# Fitting an antibody to a ribonuclease P protein

The starting design was an antibody Fv, a pair of heavy and light variable domains, set against the ribonuclease P protein component from Monoglobus. Every structure and binding effect described here was predicted by computer, and none was measured.

Target sequence: MKGIAVLKRNTDFRRLYRQGKSAVTSTLVVYAMPNRQGTDRLGLTAGKKVGCAVKRNRAKRRLRALFADYSIKRLSGSVKKSCDFVIVARAAAVDASPARLRADFETAVSKVIKAAGV

Starting design: VH: QVQLVQSGAEVKKPGSSVKVSCKASGGTFINLIISWVRQAPGQGLEWMGGITIVIDTTNYAQKFQGRVTITADESTSTAYMELSSLRSEDTAVYYCARVPTNDGDDSDYSGDALDIWGQGTTVTVSS VL: QSALTQPASVSASPGQSITISCTGTSSDVRGLDYVSWYQQHPGKAPKLLIFDVSKRPSGVSHRFSGSKSGNTASLTISGLQAEDEADYYCASITKNDHFVFGTGTKVTVL

Backbone model:
């Protein structure tokens, strides 16, 4: 993922789970909250029920691609504040159709950004 | 709105285990963070541990580490707490409670607190 | 031993105001940035009264207010009523996401 800062620390993920705005879909869950870093940051993880490492990596790769597209659109629009994002892949994210996964992603991200006021 | 309904009272012998259930309704189960809190007769509240359901990750109070197991089953919208190697001092009322999360549909009811509680499950450990 | 200390009891007459203190005694809770308060009547589950130090959930009377100063959080009950007779607990979260409850305060309405 070029040009996108990452969340690496477990404490960052836990902060988003407890305090971030959230939206749940059949294929993924998105958490978001404003940050003071000046750039968006992304943490990707997969739930245990996604399966083995190959399946988890596939799901994360698909979500990473969607976020990259979103990040480009976000930078070209009127962005008031940068955000931290955590996106959790659910089991269905491995093999969901590209259209279903994108629709779920866009619905969840739109919802959390609206709720966070950014 | 979320409601938490717990399993019924139990009487147990020392050395056995108890598994208390906590069924959630009225919300999105996978997004819940559930804590377990107990209260011995005439005593204060004691946090035992909790689970972040979306990633199936648990966090246990040190006092209960090794004896407590907290799980969740999305298919039944039910969280569980199992306490093993029971002793008489484990006689208590056991509660499940929700840590509020910022659901995009509802109020900004956020905080590091326990806002919705189950009705409690009395566990009596006696010979 | 408890990281959050409360007075054992407080009493007052109807219509008066009372304040219950909650003092952090360990480094894990010394900021008291995430204090919540709970009311518990005998035989009932606790009920959340205050979160994030001073915020009231929907449906909680404005007679309950919270504040903090230094390592001490306070719950104030104004216009004391008979139904306010209960046990009250403060709580906070450590940096390791452990909940810690205070020792509890029994409020008696005289």
């Amino acid at each position: 993922m070029k040009g996108i800062a990452v969340l690496k620390r477990n404490t960052d993920f836990r902060r988003l789970y407890r305090q971030g705005k959230s939206a749940v879909t059949s294929t993924l869950v998105v958490y978001a909250m404003p940050n003071r870093q000046g750039t968006d940051r992304l943490g990707l993880t997969a739930g245990k029920k996604v399966g083995c490492a190959v399946k988890r990596n596939r799901a994360k790769r698909r979500l990473r691609a969607l976020f990259a597209d979103y990040s480009i659109k976000r930078l070209s629009g009127s962005v008031k504040k940068s955000c931290d994002f955590v996106i959790v892949a659910r089991a269905a994210a491995v093999d969901a159709s590209p259209a279903r996964l994108r629709a779920d992603f866009e619905t969840a991200v739109s919802k959390v950004i609206k709720a966070a006021g950014v | 709105q979320v409601q938490l309904v717990q399993s019924g009272a139990e009487v147990k012998k020392p050395g056995s285990s108890v598994k208390v259930s906590c069924k959630a309704s009225g919300g999105t189960f996978i997004n819940l963070i559930i804590s377990w809190v107990r209260q011995a007769p005439g005593q204060g509240l004691e946090w035992m541990g909790g689970i972040t359901i979306v990633i199936d990750t648990t966090n246990y109070a040190q006092k209960f580490q090794g004896r407590v197991t907290i799980t969740a089953d999305e298919s039944t919208s039910t969280a569980y707490m199992e306490l093993s190697s029971l002793r008489s001092e484990d006689t208590a009322v056991y509660y499940c409670a929700r840590v509020p999360t910022n659901d995009g549909d509802d109020s900004d009811y956020s905080g590091d607190a326990l806002d919705i509680w189950g009705q409690g499950t009395t566990v009596t450990v006696s010979s | 031993q408890s990281a959050l200390t409360q007075p054992a009891s407080v009493s007052a007459s109807p219509g008066q105001s009372i304040t219950i203190s909650c003092t952090g005694t360990s480094s894990d809770v010394r900021g008291l940035d995430y204090v919540s308060w709970y009311q518990q009547h005998p035989g009932k589950a606790p009920k959340l009264l205050i979160f994030d130090v001073s915020k009231r959930p929907s449906g909680v009377s404005h007679r309950f207010s919270g504040s903090k100063s230094g390592n001490t959080a306070s719950l104030t009950i104004s216009g004391l009523q008979a139904e306010d007779e209960a046990d009250y607990y403060c709580a906070s979260i450590t940096k390791n996401d452990h909940f810690v409850f205070g020792t509890g305060t029994k409020v008696t309405v005289l």

Residues are numbered sequentially along each chain, and antibody residues are labelled heavy or light.

The heavy chain did most of the touching. Its first binding loop, CDR-H1, lay against target Val24 and hydrogen-bonded to target Ser22 and Tyr31. CDR-H2 covered a hydrophobic patch of target Tyr17, Val29, Tyr31 and Val88, while CDR-H3 followed the target strand at Lys21 and Ser22. Salt bridges joined heavy Glu74, heavy Asp108, heavy Asp112 and light Asp97 to target Arg90, Lys21, Arg18 and Arg14, respectively. This design was the first lead, and each variant was built on the current lead and judged against it.

## The light chain's rim and the heavy loops

The first change was light Phe99Leu, at a CDR-L3 residue that only grazed target Arg18. The binder bearing it was predicted to engage the target about as tightly as the current lead. The leucine made no lasting contact, suggesting that the ring had contributed little, and the lead stayed as it was.

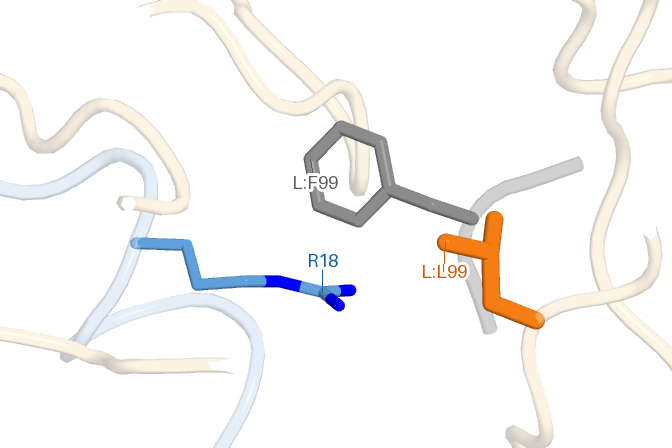
Light Phe99Leu is shown beside target Arg18, with the old side chain in gray, the new one in orange and the target in blue. Only one of the repeated predictions is pictured each time, with dashes for its possible hydrogen bonds; the text counts only contacts that most of the models share.

Heavy Asn102Glu altered a CDR-H3 residue that hydrogen-bonded to the backbone of target Gln19, leaned on target Lys21 and paired backbones with target Ser22. Compared with the current lead, it was predicted to reduce affinity. The variant could not be placed reliably on the target. A longer, charged side chain lacking asparagine's hydrogen-bond donor may fit poorly so close to the target's backbone.

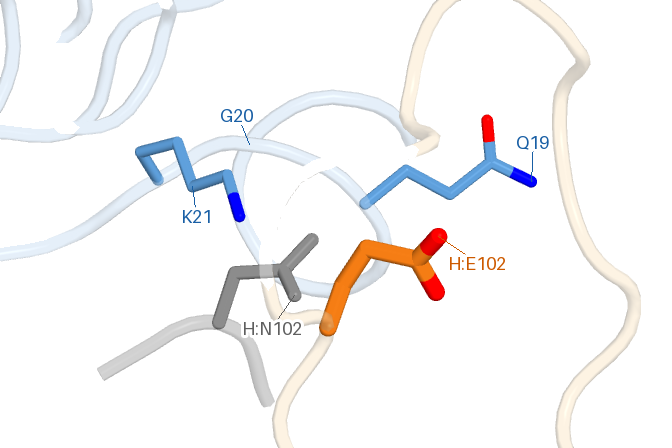
Heavy Asn102Glu is laid onto the earlier design's pose, next to target Gln19, Gly20 and Lys21.

Next came heavy Val54Leu + heavy Ile55Ser + heavy Asp112Asn + light Asp97Ser. The valine and isoleucine had covered the hydrophobic patch, and the aspartates had paired with target Arg18 and Arg14. The predicted binding outlook was strongly negative, and no trustworthy arrangement of the complex emerged. Losing hydrophobic surface and negative charges together was plausibly too much, though no single change could be blamed.

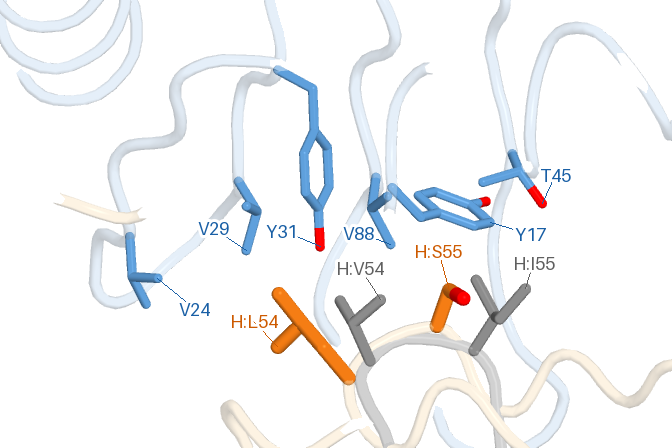
Heavy Val54Leu + heavy Ile55Ser appear among target Tyr17, Val29, Tyr31 and Val88.

## The flank of CDR-H2 and the tip of CDR-H3

Heavy Thr57Glu replaced a CDR-H2 residue that had no consistent hold on the target. With the current lead as the baseline, it raised predicted affinity, and the variant became the lead. The glutamate formed no stable contact either, so direct contacts did not explain the gain. A longer-range attraction to nearby target Arg14 and Lys48 is one possibility.

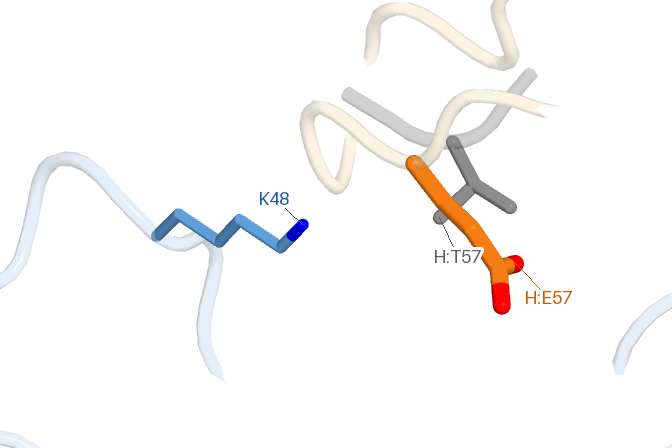
Heavy Thr57Glu is shown with target Lys48.

Heavy Gly104Leu added a side chain in CDR-H3, where the lead's glycine offered a backbone hydrogen bond to target Lys21. The prediction marked this as probably a better binder, and it was carried forward. The leucine nestled against target Lys21 and Ser22 and reached Lys111, Val112 and Ala115 on a target helix. Its backbone bonded to that of target Ser22, and neighbouring heavy Asp105 gained a salt bridge to target Lys111. The leucine likely filled a nonpolar space between strand and helix that glycine had left open.

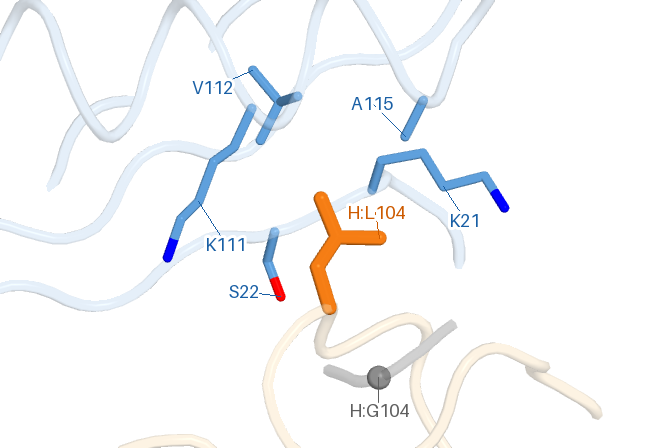
Heavy Gly104Leu is shown with target Lys21, Ser22, Lys111, Val112 and Ala115, with the old binder laid onto the new pose.

Heavy Glu57Arg reversed the charge of a residue that by now brushed target Arg14. The resulting binder was predicted to hold the target far less tightly than the current lead. The arginine found no regular partner, and heavy Asn102 lost its backbone hydrogen bonds to target Ser22. Repulsion from this basic surface would fit both this result and the earlier gain from glutamate.

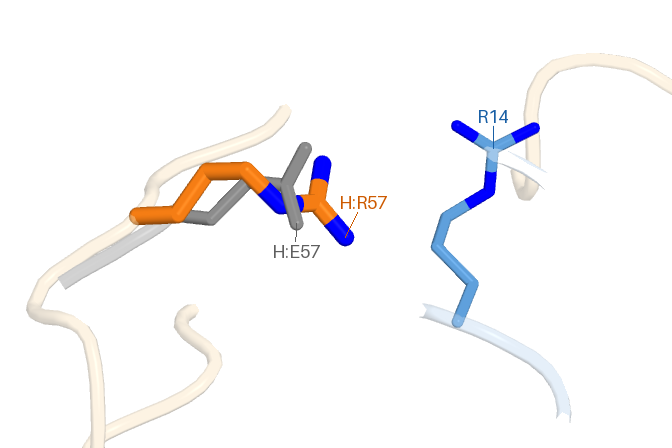
Heavy Glu57Arg is shown near target Arg14.

## The target's arginines and hydrophobic patch

Another variant combined heavy Ile55Val + heavy Asp56Glu + heavy Ser110Asn + light Asp97Asn. In that order, the old residues had rested on target Tyr17 and Val88, contacted target Lys48, skimmed target Arg18 and Gln19, and formed a salt bridge with target Arg14. Relative to the current lead, the set was predicted to reduce affinity.

Heavy Val55 kept the isoleucine's partners, and heavy Glu56 and Glu57 gained salt bridges to target Lys49 and Arg14. However, heavy Asn110 had no dependable contact, light Asn97 made only glancing ones, and heavy Asp105 lost its bridge to target Lys111. New salt bridges were evidently no guarantee of improvement, and the cause of the decline remained unresolved.

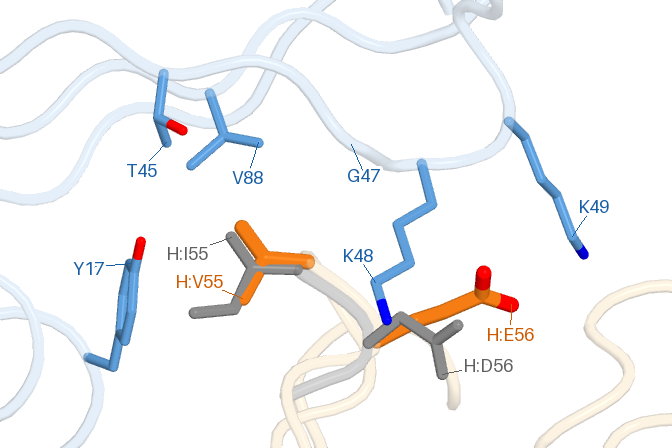
Heavy Ile55Val + heavy Asp56Glu appear with target Tyr17, Lys48, Lys49 and Val88.

Heavy Asp112Ser changed the CDR-H3 acid paired with target Arg18. Its computed outlook for binding was much poorer than the lead's. The serine did not engage the target, and heavy Asn102 and Leu104 both lost their backbone pairing with target Ser22. The salt bridge may therefore have helped hold the whole loop in position.

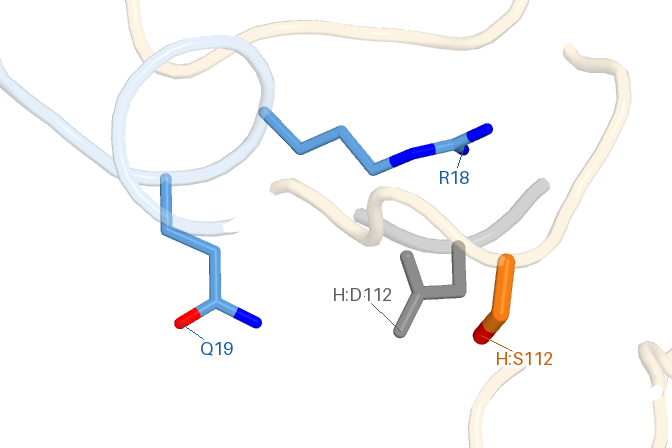
Heavy Asp112Ser is shown with target Arg18 and Gln19.

Heavy Val54Gly removed a side chain seated against target Tyr17, Val29 and Val88. Predicted affinity fell far below the baseline of the current lead, and the binding geometry was left uncertain. Glycine probably left a gap over the hydrophobic patch and may also have loosened the loop.

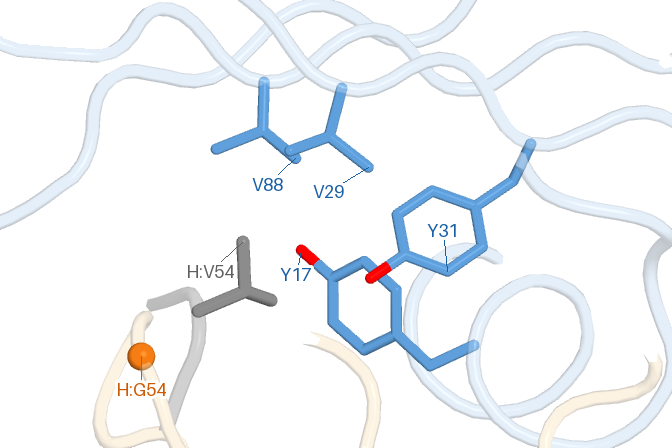
Heavy Val54Gly is shown among target Tyr17, Val29, Tyr31 and Val88.

## Across the binding loops

Heavy Asn31Ala + heavy Ile55Trp + heavy Thr101Gln + heavy Asn102Gln spanned all the heavy chain's binding loops. Heavy Asn31 had hydrogen-bonded to target Ser22 and Tyr31, the isoleucine sat on the patch, the threonine met target Arg18, and heavy Asn102 held target Gln19, Lys21 and Ser22. This was modelled as probably a much worse binder. With no convincing pose to inspect, lost hydrogen bonds and crowding by tryptophan were both plausible causes.

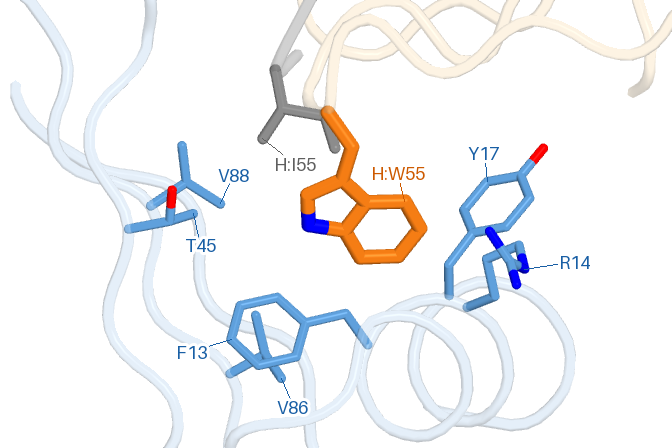
Heavy Ile55Trp is shown with target Phe13, Arg14, Tyr17, Thr45, Val86 and Val88.

Then came heavy Glu57Ile + heavy Leu104Gly + heavy Asp105Ser + heavy Ala113Thr. The glutamate had brushed target Arg14, the leucine lay between strand and helix, the aspartate paired with target Lys111, and the alanine had no regular contact. This binder was expected to engage the target far less tightly than the current lead. The helix contacts vanished, and of the new residues only heavy Gly104 even grazed the target, at Lys21. Removing both earlier gains probably accounted for much of the drop.

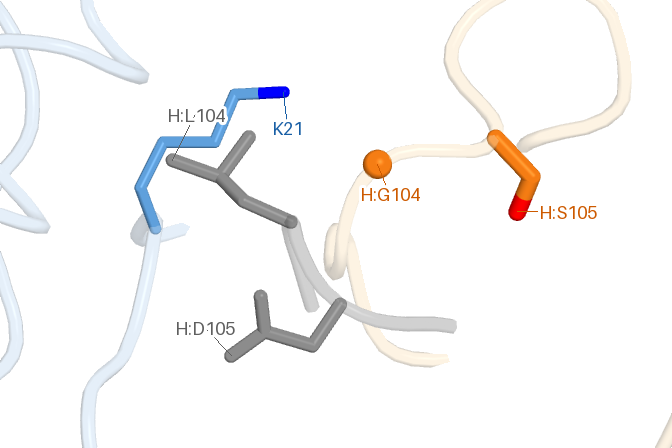
Heavy Leu104Gly + heavy Asp105Ser appear near target Lys21, with the old binder laid onto the new pose.

Heavy Ile55Val + heavy Asp56Glu + heavy Asp112Glu + light Asp97Leu revisited the residues touching the patch and target Lys48, along with the acids paired to target Arg18 and Arg14. Compared with the current lead, the combination was predicted to enhance affinity, and it became the lead.

Heavy Val55 and Glu56 stayed against the patch and target Lys48, and heavy Glu112 preserved the bridge to target Arg18. Light Leu97 lay against target Arg14 and Arg18, while heavy Glu57 took over the salt bridge to target Arg14. Arginine has a nonpolar stem as well as a charged tip, so it can suit a leucine and an acid at once. The same CDR-H2 changes had appeared in a losing variant, hinting that the accompanying changes made the difference, but none was tested alone.

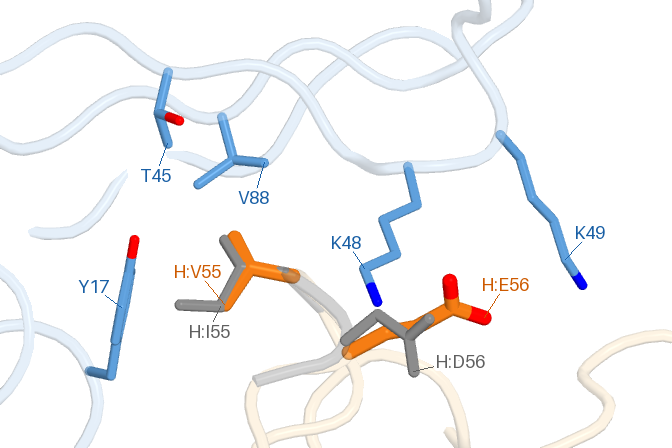
Heavy Ile55Val + heavy Asp56Glu are drawn with target Tyr17, Thr45, Lys48, Lys49 and Val88.

## Beside target Arg18 and along the strands

Light Ile93Val trimmed a CDR-L3 residue in faint contact with target Arg18. The predicted outlook was neutral, and the lead was kept. Valine made no persistent contact, so the missing methyl group apparently mattered little.

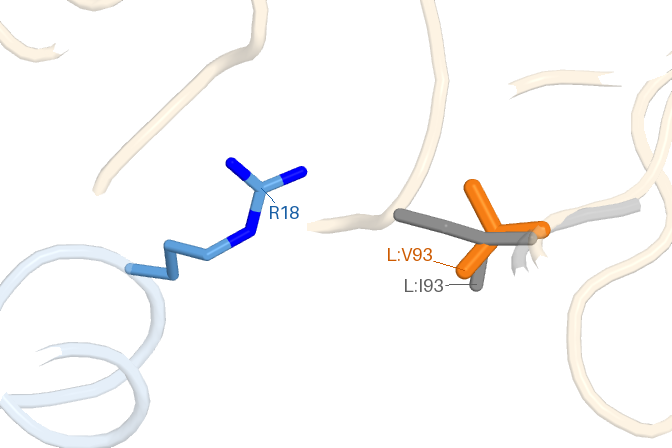
Light Ile93Val is shown near target Arg18.

Heavy Val54Leu, this time alone, enlarged the side chain on target Tyr17, Val29 and Val88. It kept predicted affinity near the current lead's baseline and was not adopted. Leucine touched target Val29, Tyr31 and Val88, trading one tyrosine for another. The patch seemed to accept either aliphatic residue, making this change an unlikely sole cause of the earlier combination's decline.

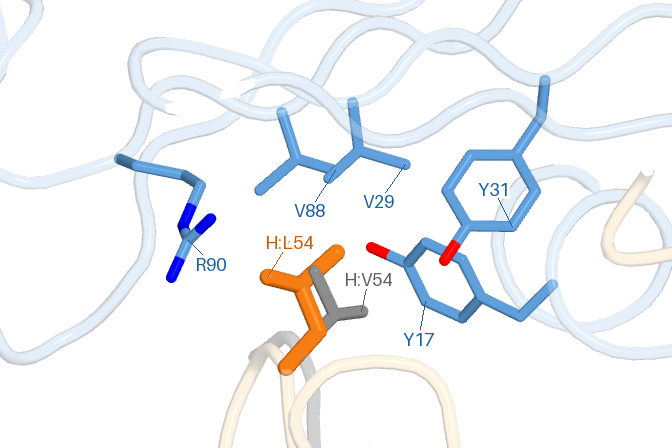
Heavy Val54Leu is shown with target Tyr17, Val29, Tyr31, Val88 and Arg90.

Heavy Asp103Asn neutralised a CDR-H3 residue that skimmed target Ser22 and Val24. The prediction read as probably no real change in binding, so the lead stood. Asparagine still grazed target Ser22, while heavy Asn31 lost its hold on target Tyr31. Unlike the acid at heavy position 112, this one had no salt bridge, which may be why its charge was dispensable.

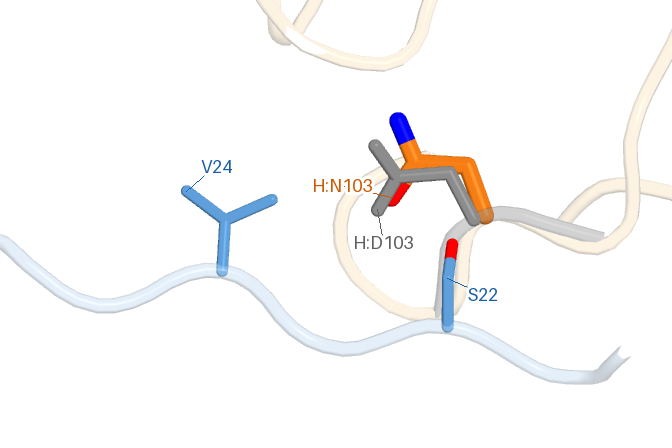
Heavy Asp103Asn is shown beside target Ser22 and Val24.

## The whole interface

The best design carried heavy Ile55Val + heavy Asp56Glu + heavy Thr57Glu + heavy Gly104Leu + heavy Asp112Glu + light Asp97Leu. It was predicted to bind far better than the starting design, with a confidently modelled interface.

Final design: VH: QVQLVQSGAEVKKPGSSVKVSCKASGGTFINLIISWVRQAPGQGLEWMGGITIVVEETNYAQKFQGRVTITADESTSTAYMELSSLRSEDTAVYYCARVPTNDLDDSDYSGEALDIWGQGTTVTVSS VL: QSALTQPASVSASPGQSITISCTGTSSDVRGLDYVSWYQQHPGKAPKLLIFDVSKRPSGVSHRFSGSKSGNTASLTISGLQAEDEADYYCASITKNLHFVFGTGTKVTVL

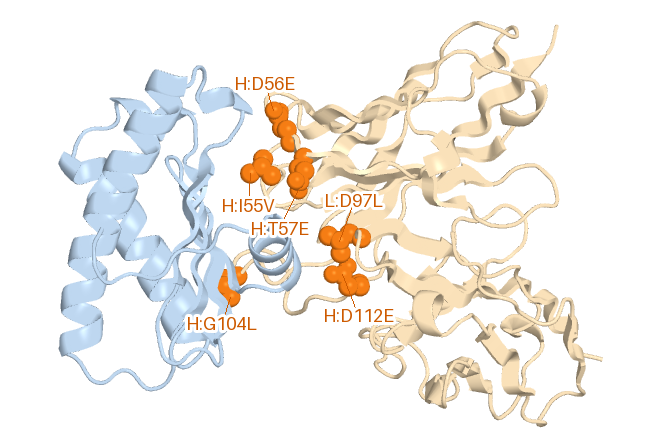
The final complex shows the target in pale blue and the binder in pale orange, with side chains that differ from the start as orange spheres.

The predictions favored a binder that covers this target's nonpolar surfaces and places acids near its basic residues. That meant valine or leucine at heavy 54 over the hydrophobic patch, and leucine at heavy 104 between the target's strand and helix. It also meant glutamate at heavy 57 near target Arg14, aspartate or glutamate at heavy 112 facing target Arg18, and asparagine at heavy 102 beside the strand. Valine or isoleucine at heavy 55 and leucine at light 97 also fitted, though changes there were only tested in combination.

The changes to avoid, by these predictions, were glycine at heavy 54 or 104, arginine at heavy 57, glutamate at heavy 102 and loss of the acid at heavy 112. Conservative changes at the fringe, at light 93, light 99 and heavy 103, offered little in either direction.